Mutations in a minibinder against antibiotic biosynthesis monooxygenase

The target is antibiotic biosynthesis monooxygenase from Actinomycetes.

Target sequence: MIHLYLHACVLPGRRADLERFLVEARPVYEEPDGVSVRLQWSLDDPDAFVEIMDYPDDASYRRDQLRVESDPRMRALLARWHDLLASGPVVTVFEDVPIDPSAR

Starting binder sequence: MSEDARRRVVDRIRELLRESGYREMDIEPEDLKPDPKNDAYWTLFYVDGRVAWVRIPRKPEGELIYYDVTVKWFDEPGQPPLYVFEVVEPR

Co-folded model of the target and the binder:
Amino acid sequence: MIHLYLHACVLPGRRADLERFLVEARPVYEEPDGVSVRLQWSLDDPDAFVEIMDYPDDASYRRDQLRVESDPRMRALLARWHDLLASGPVVTVFEDVPIDPSAR
Amino acid sequence: MSEDARRRVVDRIRELLRESGYREMDIEPEDLKPDPKNDAYWTLFYVDGRVAWVRIPRKPEGELIYYDVTVKWFDEPGQPPLYVFEVVEPR
């Protein structure tokens, strides 16, 4: 599974706005099979969050990158998301590594 | 960040993108947003329908302010930046 992590901060007072935005955006983000979005607030900084996109595999992740370019709904959602942010987002991508030592 | 520094940053971004073969870039000097928590400027912008972003830490040193500009594709984390350059202005 592939995980995209978007680390950012909302503008002061905009936590609830981000939550409402993601309720509206979720059906569009999750339209591709197996794709999910999650939101996590920092316990250390009340405006800091991680938005997490989960993809079944690398092909799913790469198709979604193309969808960001081609789907007008995704462009509109990105503009609304951008307006809520105080900081330039940091984006990282990780792949799950099995750690079950079933070599026995 | 002065209006002149903003214009120099955006003009350089546009120049570099054109040299790389890109045609349409949706970025203006006024689009650069302050990030007060990190003493920086930033924005997302479109390049031929693809999303790029720019990050510009503000680094005052003596009588000068150094703006270290990084441009990269928003949807390709872990890849090297497209461009890295510096703009300098008087403090």

All structures and binding effects described here are computed, and none is measured.

1. Q: Binder W53, on strand 3, only grazes target P89. What does W53Q do to the starting design? A: The variant is predicted to bind far better and becomes the baseline. Q53 hydrogen bonds to the backbone of target P89, although binder L44 and D75 stop packing against target L78 and Q65, respectively. An exposed backbone group probably gains more from a polar amide than from a bulky ring that hardly reaches it.

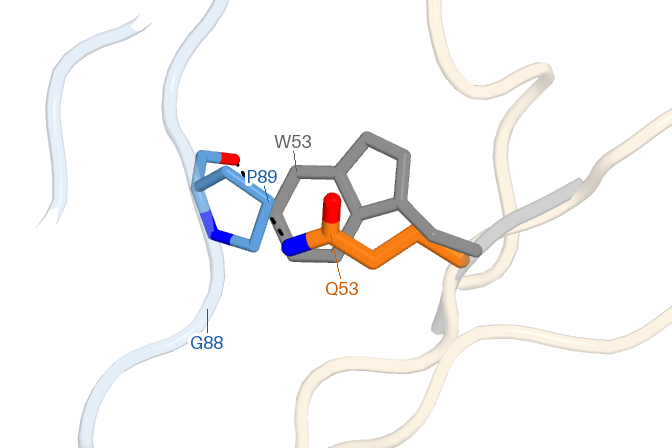
W53Q beside target G88 and P89, with the old side chain in gray, the new one in orange and target residues in blue. Dashes in these pictures mark polar contacts in a single prediction; the text follows the consensus of the predictions, so the two can differ.

2. Q: Binder K33 hydrogen bonds to the backbone of target H82 and L85, binder W42 covers target H82 and the L85 to P89 loop, and binder P77 rests on target V91, T92 and V93. How do K33R, W42S and P77L fare together? A: They come out far behind in the prediction and are dropped. The binder cannot be placed reliably. Losing the broad tryptophan surface is a plausible cause, but this step does not separate the mutations.

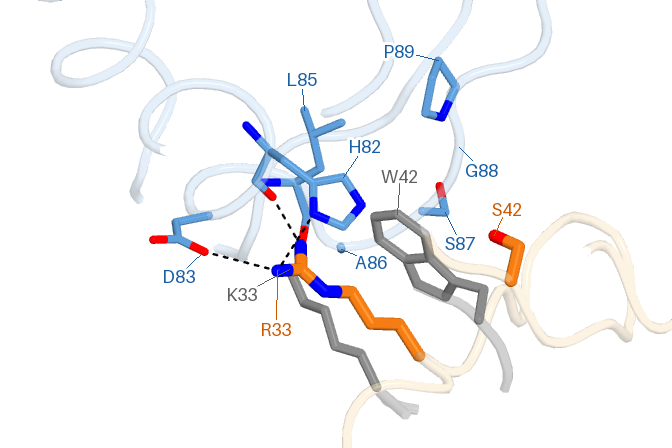
W42S and K33R, with target H82, D83 and L85 through P89.

3. Q: Besides its hydrogen bonds, binder K33 on strand 1 lies against target H82. What happens with K33Y alone? A: The predicted effect is strongly negative, so lysine stays. No dependable binding arrangement emerges. A rigid aromatic ring probably cannot reach the backbone carbonyls as lysine's flexible, charged tip does.

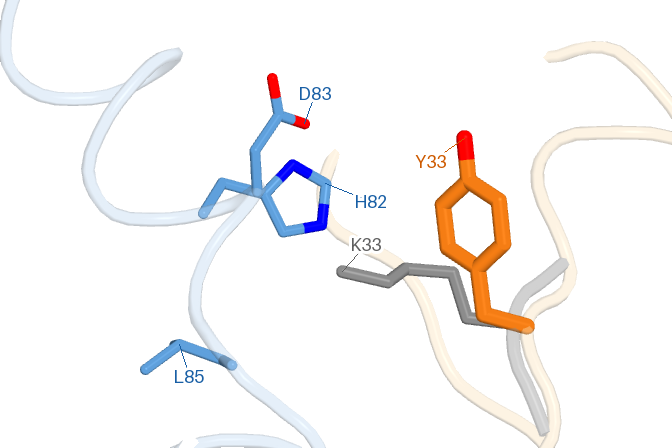
K33Y laid onto the baseline's pose, with target H82, D83 and L85.

4. Q: What if K33L replaces that same lysine, the partner of target H82 and L85? A: This variant is also predicted to bind far worse and is set aside. Its position on the target is uncertain. Leucine offers hydrocarbon but no side-chain hydrogen bond, which suggests that packing alone is not enough here.

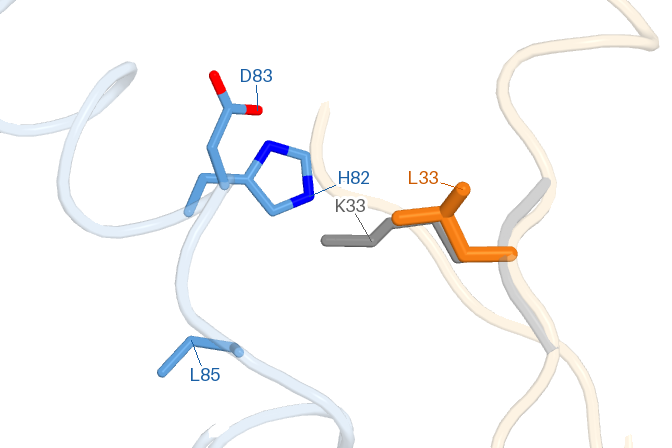
K33L overlaid on the baseline's pose, with target H82, D83 and L85.

5. Q: Binder D75 sits in a loop, close to the like charge of target E69. What is the effect of D75L? A: The modelled interaction gets stronger, and D75L joins the baseline. L75 packs against target V68 and E69 and makes a backbone hydrogen bond with target Q65. Target E69 also gains a backbone hydrogen bond with binder V51 while losing its salt bridge to binder R50. The likely benefit is the exchange of charge repulsion for nonpolar contact.

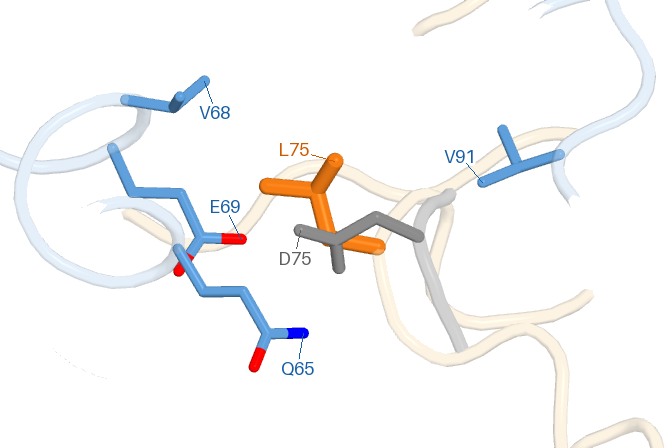
D75L, with target Q65, V68, E69 and V91.

6. Q: Binder K33 bonds to target H82 and L85. On strand 2, binder L44 has packing and a backbone hydrogen bond with target H82, and binder Y46 leans on target R75. What follows from K33Q, L44F and Y46E? A: The set is predicted to be very damaging and is not kept. The model finds no convincing complex. Given steps 3 and 4, losing the lysine may be enough to explain this, though the other mutations could contribute.

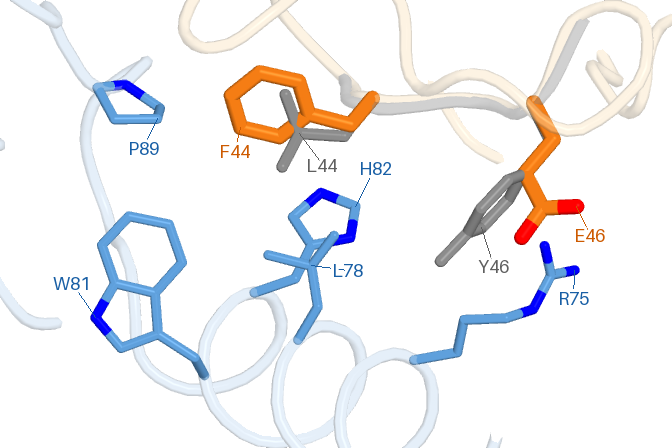
L44F and Y46E laid onto the baseline's pose, with target R75, L78, W81, H82 and P89.

7. Q: Binder Q53 bonds to the backbone of target P89. In a binder loop, F74 packs against target L6, W81, P89 and V91, while E76 brushes target Q65. How do Q53D, F74I and E76D compare with the baseline? A: They come out far behind in the prediction and are discarded. There is no trustworthy pose to inspect. Aspartate cannot donate a hydrogen bond as glutamine can, and isoleucine may fit the nonpolar patch poorly, but neither effect is isolated.

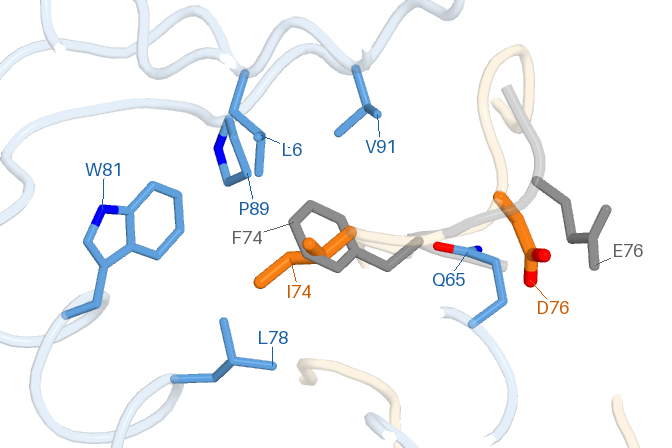
F74I and E76D, with target L6, Q65, L78, W81, P89 and V91.

8. Q: Binder P34, on strand 1, has only marginal contact with target A86. What does P34H change? A: Predicted binding stays about the same, and so the baseline stands. H34 is equally peripheral, which may explain the result, although neighbouring binder D35 now packs against target A86.

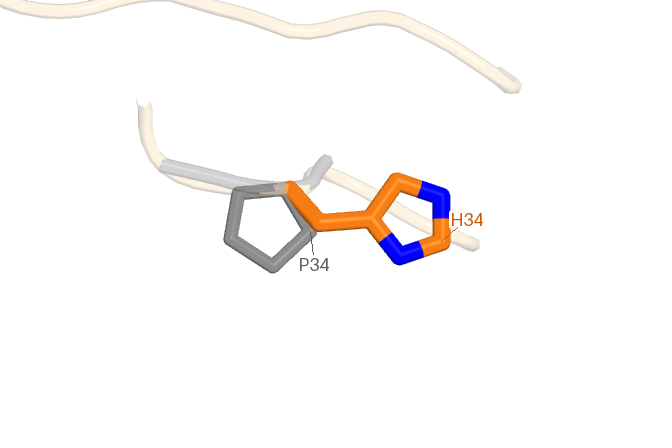
P34H, with no target residue near enough to draw.

9. Q: Binder P34 skims target A86. On strand 3, binder R55 hydrogen bonds to the backbone of target G88, and binder K59 has no steady partner on the target. What do P34H, R55D and K59R do together? A: The combination is predicted to be advantageous, and all three enter the baseline. D55 only grazes target G88, H34 remains marginal and R59 makes no lasting contact. Binder D35, L44 and Q53 gain packing against target A86, L78 and P89, respectively. Binder K37 loses a salt bridge to target D47, and binder L75 leaves target E69. The binder's strands may settle more snugly. Since P34H alone is neutral, the other mutations probably matter, but neither can be credited individually.

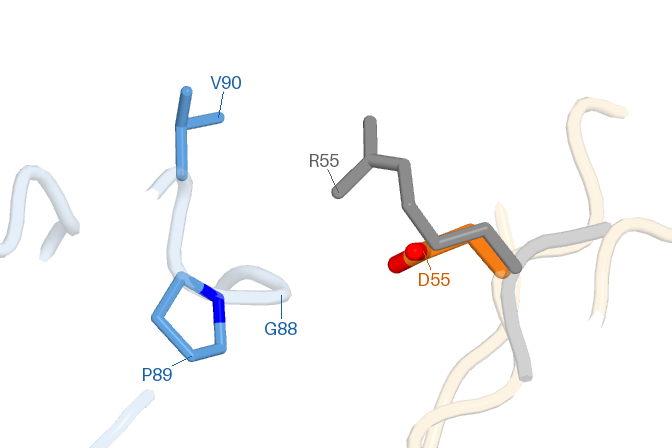
R55D, with target G88, P89 and V90.

10. Q: Binder L44 packs against target L78 and H82, binder L75 against target V68 and V91, and binder P77 against target V91 to V93. What comes of L44F, L75R and P77R? A: They are predicted to be tolerated, with no clear gain, and are not carried forward. F44 contacts target L78, W81, H82 and P89, while binder F74 loses target P89. The new binder R75 touches target L4, hydrogen bonds with target Y55, Y61 and Q65, and forms a salt bridge with target D64. Binder R77 pairs with target D58 and lies against target Y61 and V93, but approaches the positive target R62. That repulsion and the cost of stripping water from charged groups may offset the added bonds.

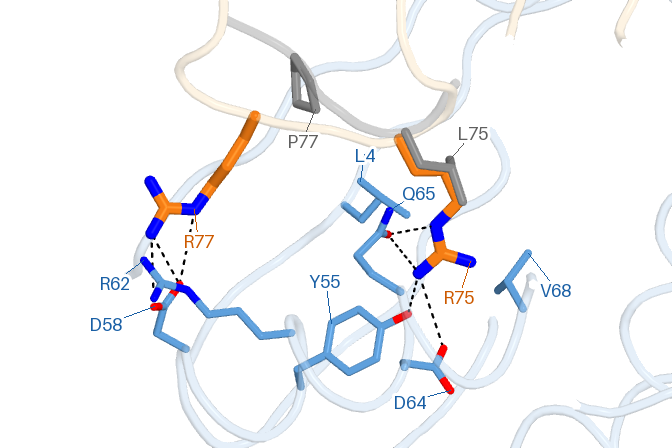
L75R and P77R, with target L4, Y55, D58, R62, D64, Q65 and V68.

11. Q: Binder W42, on strand 2, spans target H82 and L85 through P89 and hydrogen bonds to the backbone of target A86. How does W42K fare? A: The modelled interaction gets much weaker, and tryptophan stays. The binder no longer has a well-defined placement. Lysine is long and can donate hydrogen bonds, but it probably cannot stand in for a broad, flat ring against this loop.

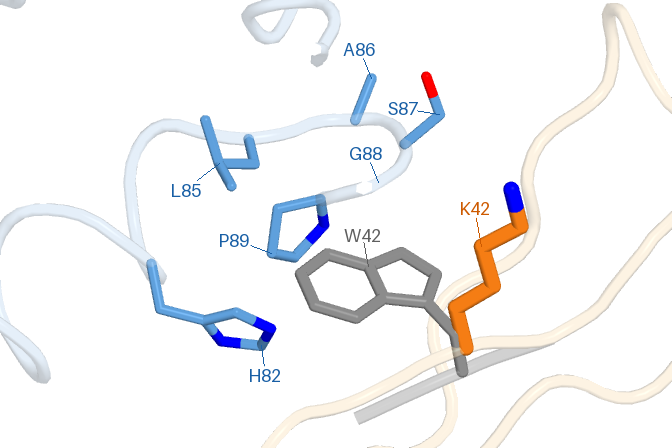
W42K, with target H82 and L85 through P89.

12. Q: Binder K72, on strand 4, has no consistent contact with the target. What about K72H? A: It comes out level in the prediction and is not adopted. H72 also lacks a steady partner, so the position seems to matter little, although binder L75 picks up contact with target L4.

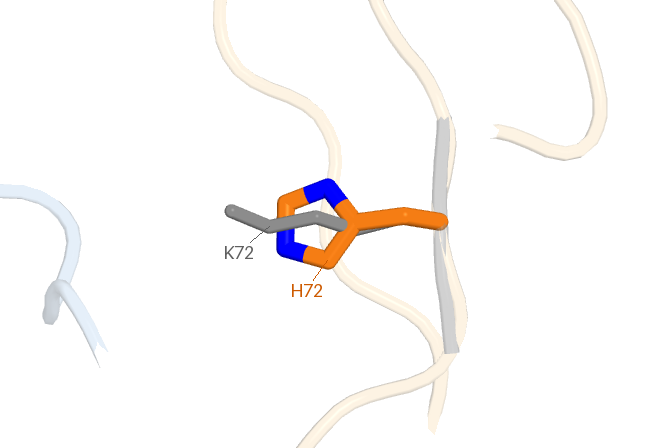
K72H, with no target residue within drawing range.

13. Q: Binder R23 lies in a loop and makes no stable target contact. What does reversing its charge with R23E do? A: The predicted effect is neutral, leaving the baseline unchanged. E23 does not engage the target either, and is presumably too distant for its charge to count.

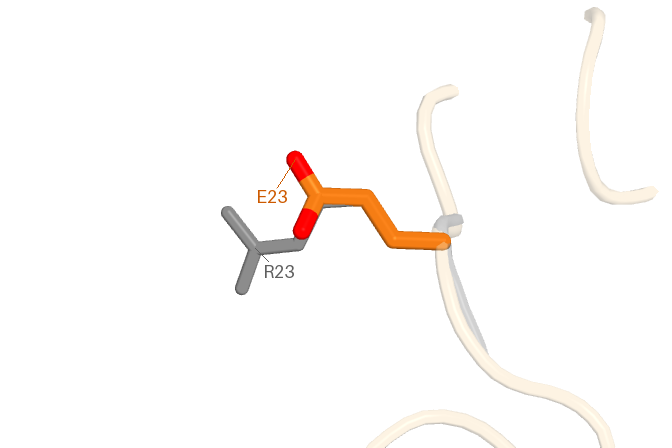
R23E, with no target residue close enough to show.

14. Q: Binder R50, on strand 3, rests against target E69. How does R50Y compare? A: It is predicted to bind about as well and is not kept. Y50 still packs against target E69, while binder L44 loses touch with target L78. The arginine's salt bridge is already absent from the baseline, so another large side chain can apparently supply the remaining contact.

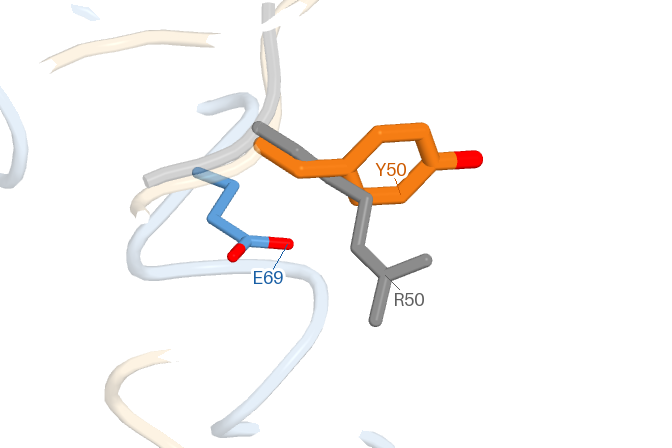
R50Y, with target E69.

15. Q: Binder W42 lies across target H82 and the L85 to P89 loop. What is the result of W42V? A: The predicted effect is strongly negative, and the mutation is rejected. V42 scarcely reaches target G88, and binder K33 loses its hold on target H82 and L85. A salt bridge from binder R50 to target E69 and new contacts from binder L75 to target L4 and Y61 do not compensate. Together with W42K, this suggests that neither length nor hydrophobicity replaces the large ring, which may also help keep K33 in position.

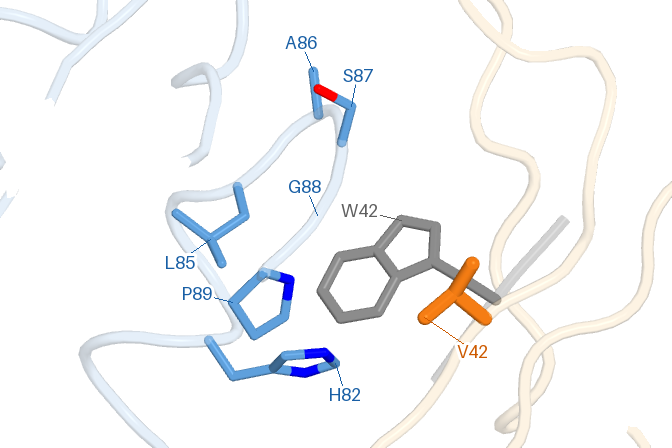
W42V, with target H82 and L85 through P89.

16. Q: Binder L17, in helix 1, has no regular contact with the target. What happens with L17A? A: The modelled interaction is essentially unchanged, and the baseline keeps leucine. A17 likewise stays out of the interface, which probably explains why shortening the side chain has so little effect.

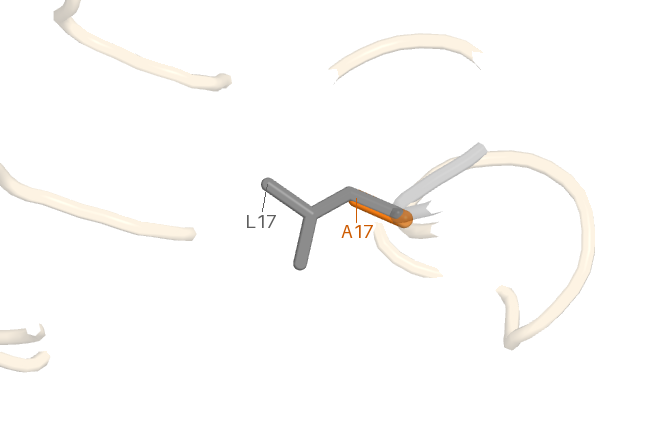
L17A, with no target residue near enough to appear.

17. Q: Binder F74 reaches from its loop to target L6, L78, W81 and P89. What does F74L do? A: The mutation is predicted to be tolerated, but brings no advantage and is not retained. L74 packs against target V91 instead. Binder L44 shifts from target L78 to P89, and binder L75 from target V91 to E69. This nonpolar region seems able to accommodate a smaller hydrophobic residue by redistributing contacts.

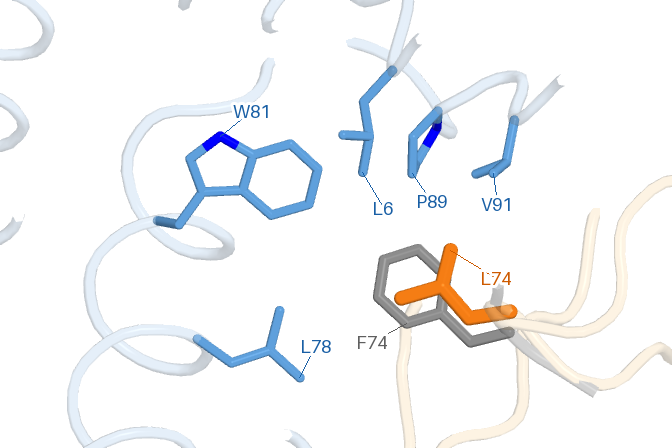
F74L, with target L6, L78, W81, P89 and V91.

18. Q: Binder loop residue E76 makes only glancing contact with target Q65. What is the effect of E76D alone? A: It ties with the baseline in the prediction and is left out. D76 keeps the charge and the faint contact, and binder L75 gains packing against target L6. This suggests that the loss in step 7 owes more to Q53D, F74I or the combination.

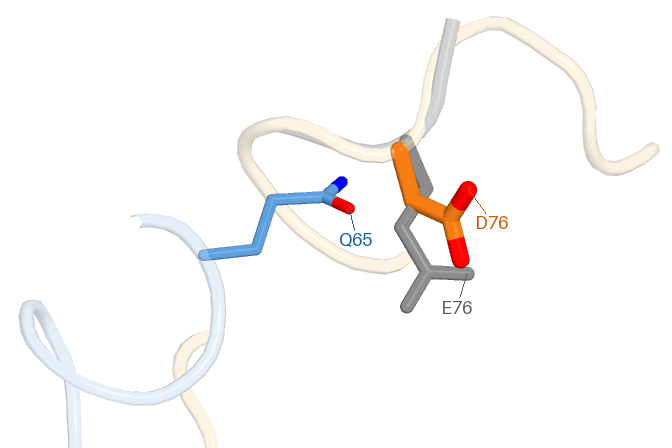
E76D, with target Q65.

The best design is the baseline from step 9, carrying P34H, W53Q, R55D, K59R and D75L. It is predicted to bind far better than the start, and its interface is modelled with confidence.

Final binder sequence: MSEDARRRVVDRIRELLRESGYREMDIEPEDLKHDPKNDAYWTLFYVDGRVAQVDIPRRPEGELIYYDVTVKWFLEPGQPPLYVFEVVEPR

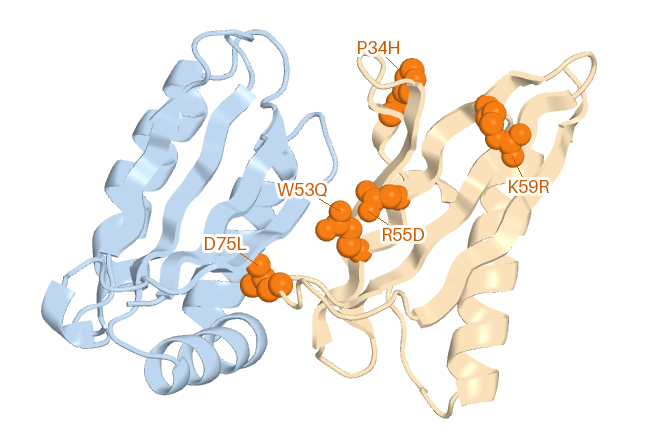
The whole final complex, with the target in pale blue, the binder in pale orange and side chains that differ from the start as orange spheres.

The predictions favor a binder that grips target H82 and the L85 to P89 loop, with several hydrogen bonds to the target's backbone. This calls for tryptophan at binder position 42 to cover the loop, lysine at 33 to bond with target H82 and L85, and glutamine rather than tryptophan at 53 to bond with target P89.

Alongside these anchors, the predictions favor nonpolar packing: binder L44 against target L78 and H82, phenylalanine or leucine at binder 74, binder L75 against target V68, and binder P77 along target V91 to V93. Arginines at binder 75 and 77 are tolerated together with L44F, but their extra polar contacts bring no predicted gain. Binder position 50 accepts arginine or tyrosine, and the single mutations at 17, 23, 34, 72 and 76 make little difference. The predictions argue against an acidic residue at binder 75 beside target E69, against leucine or tyrosine in place of binder K33, and against trading the ring of binder W42 for a smaller or more flexible side chain.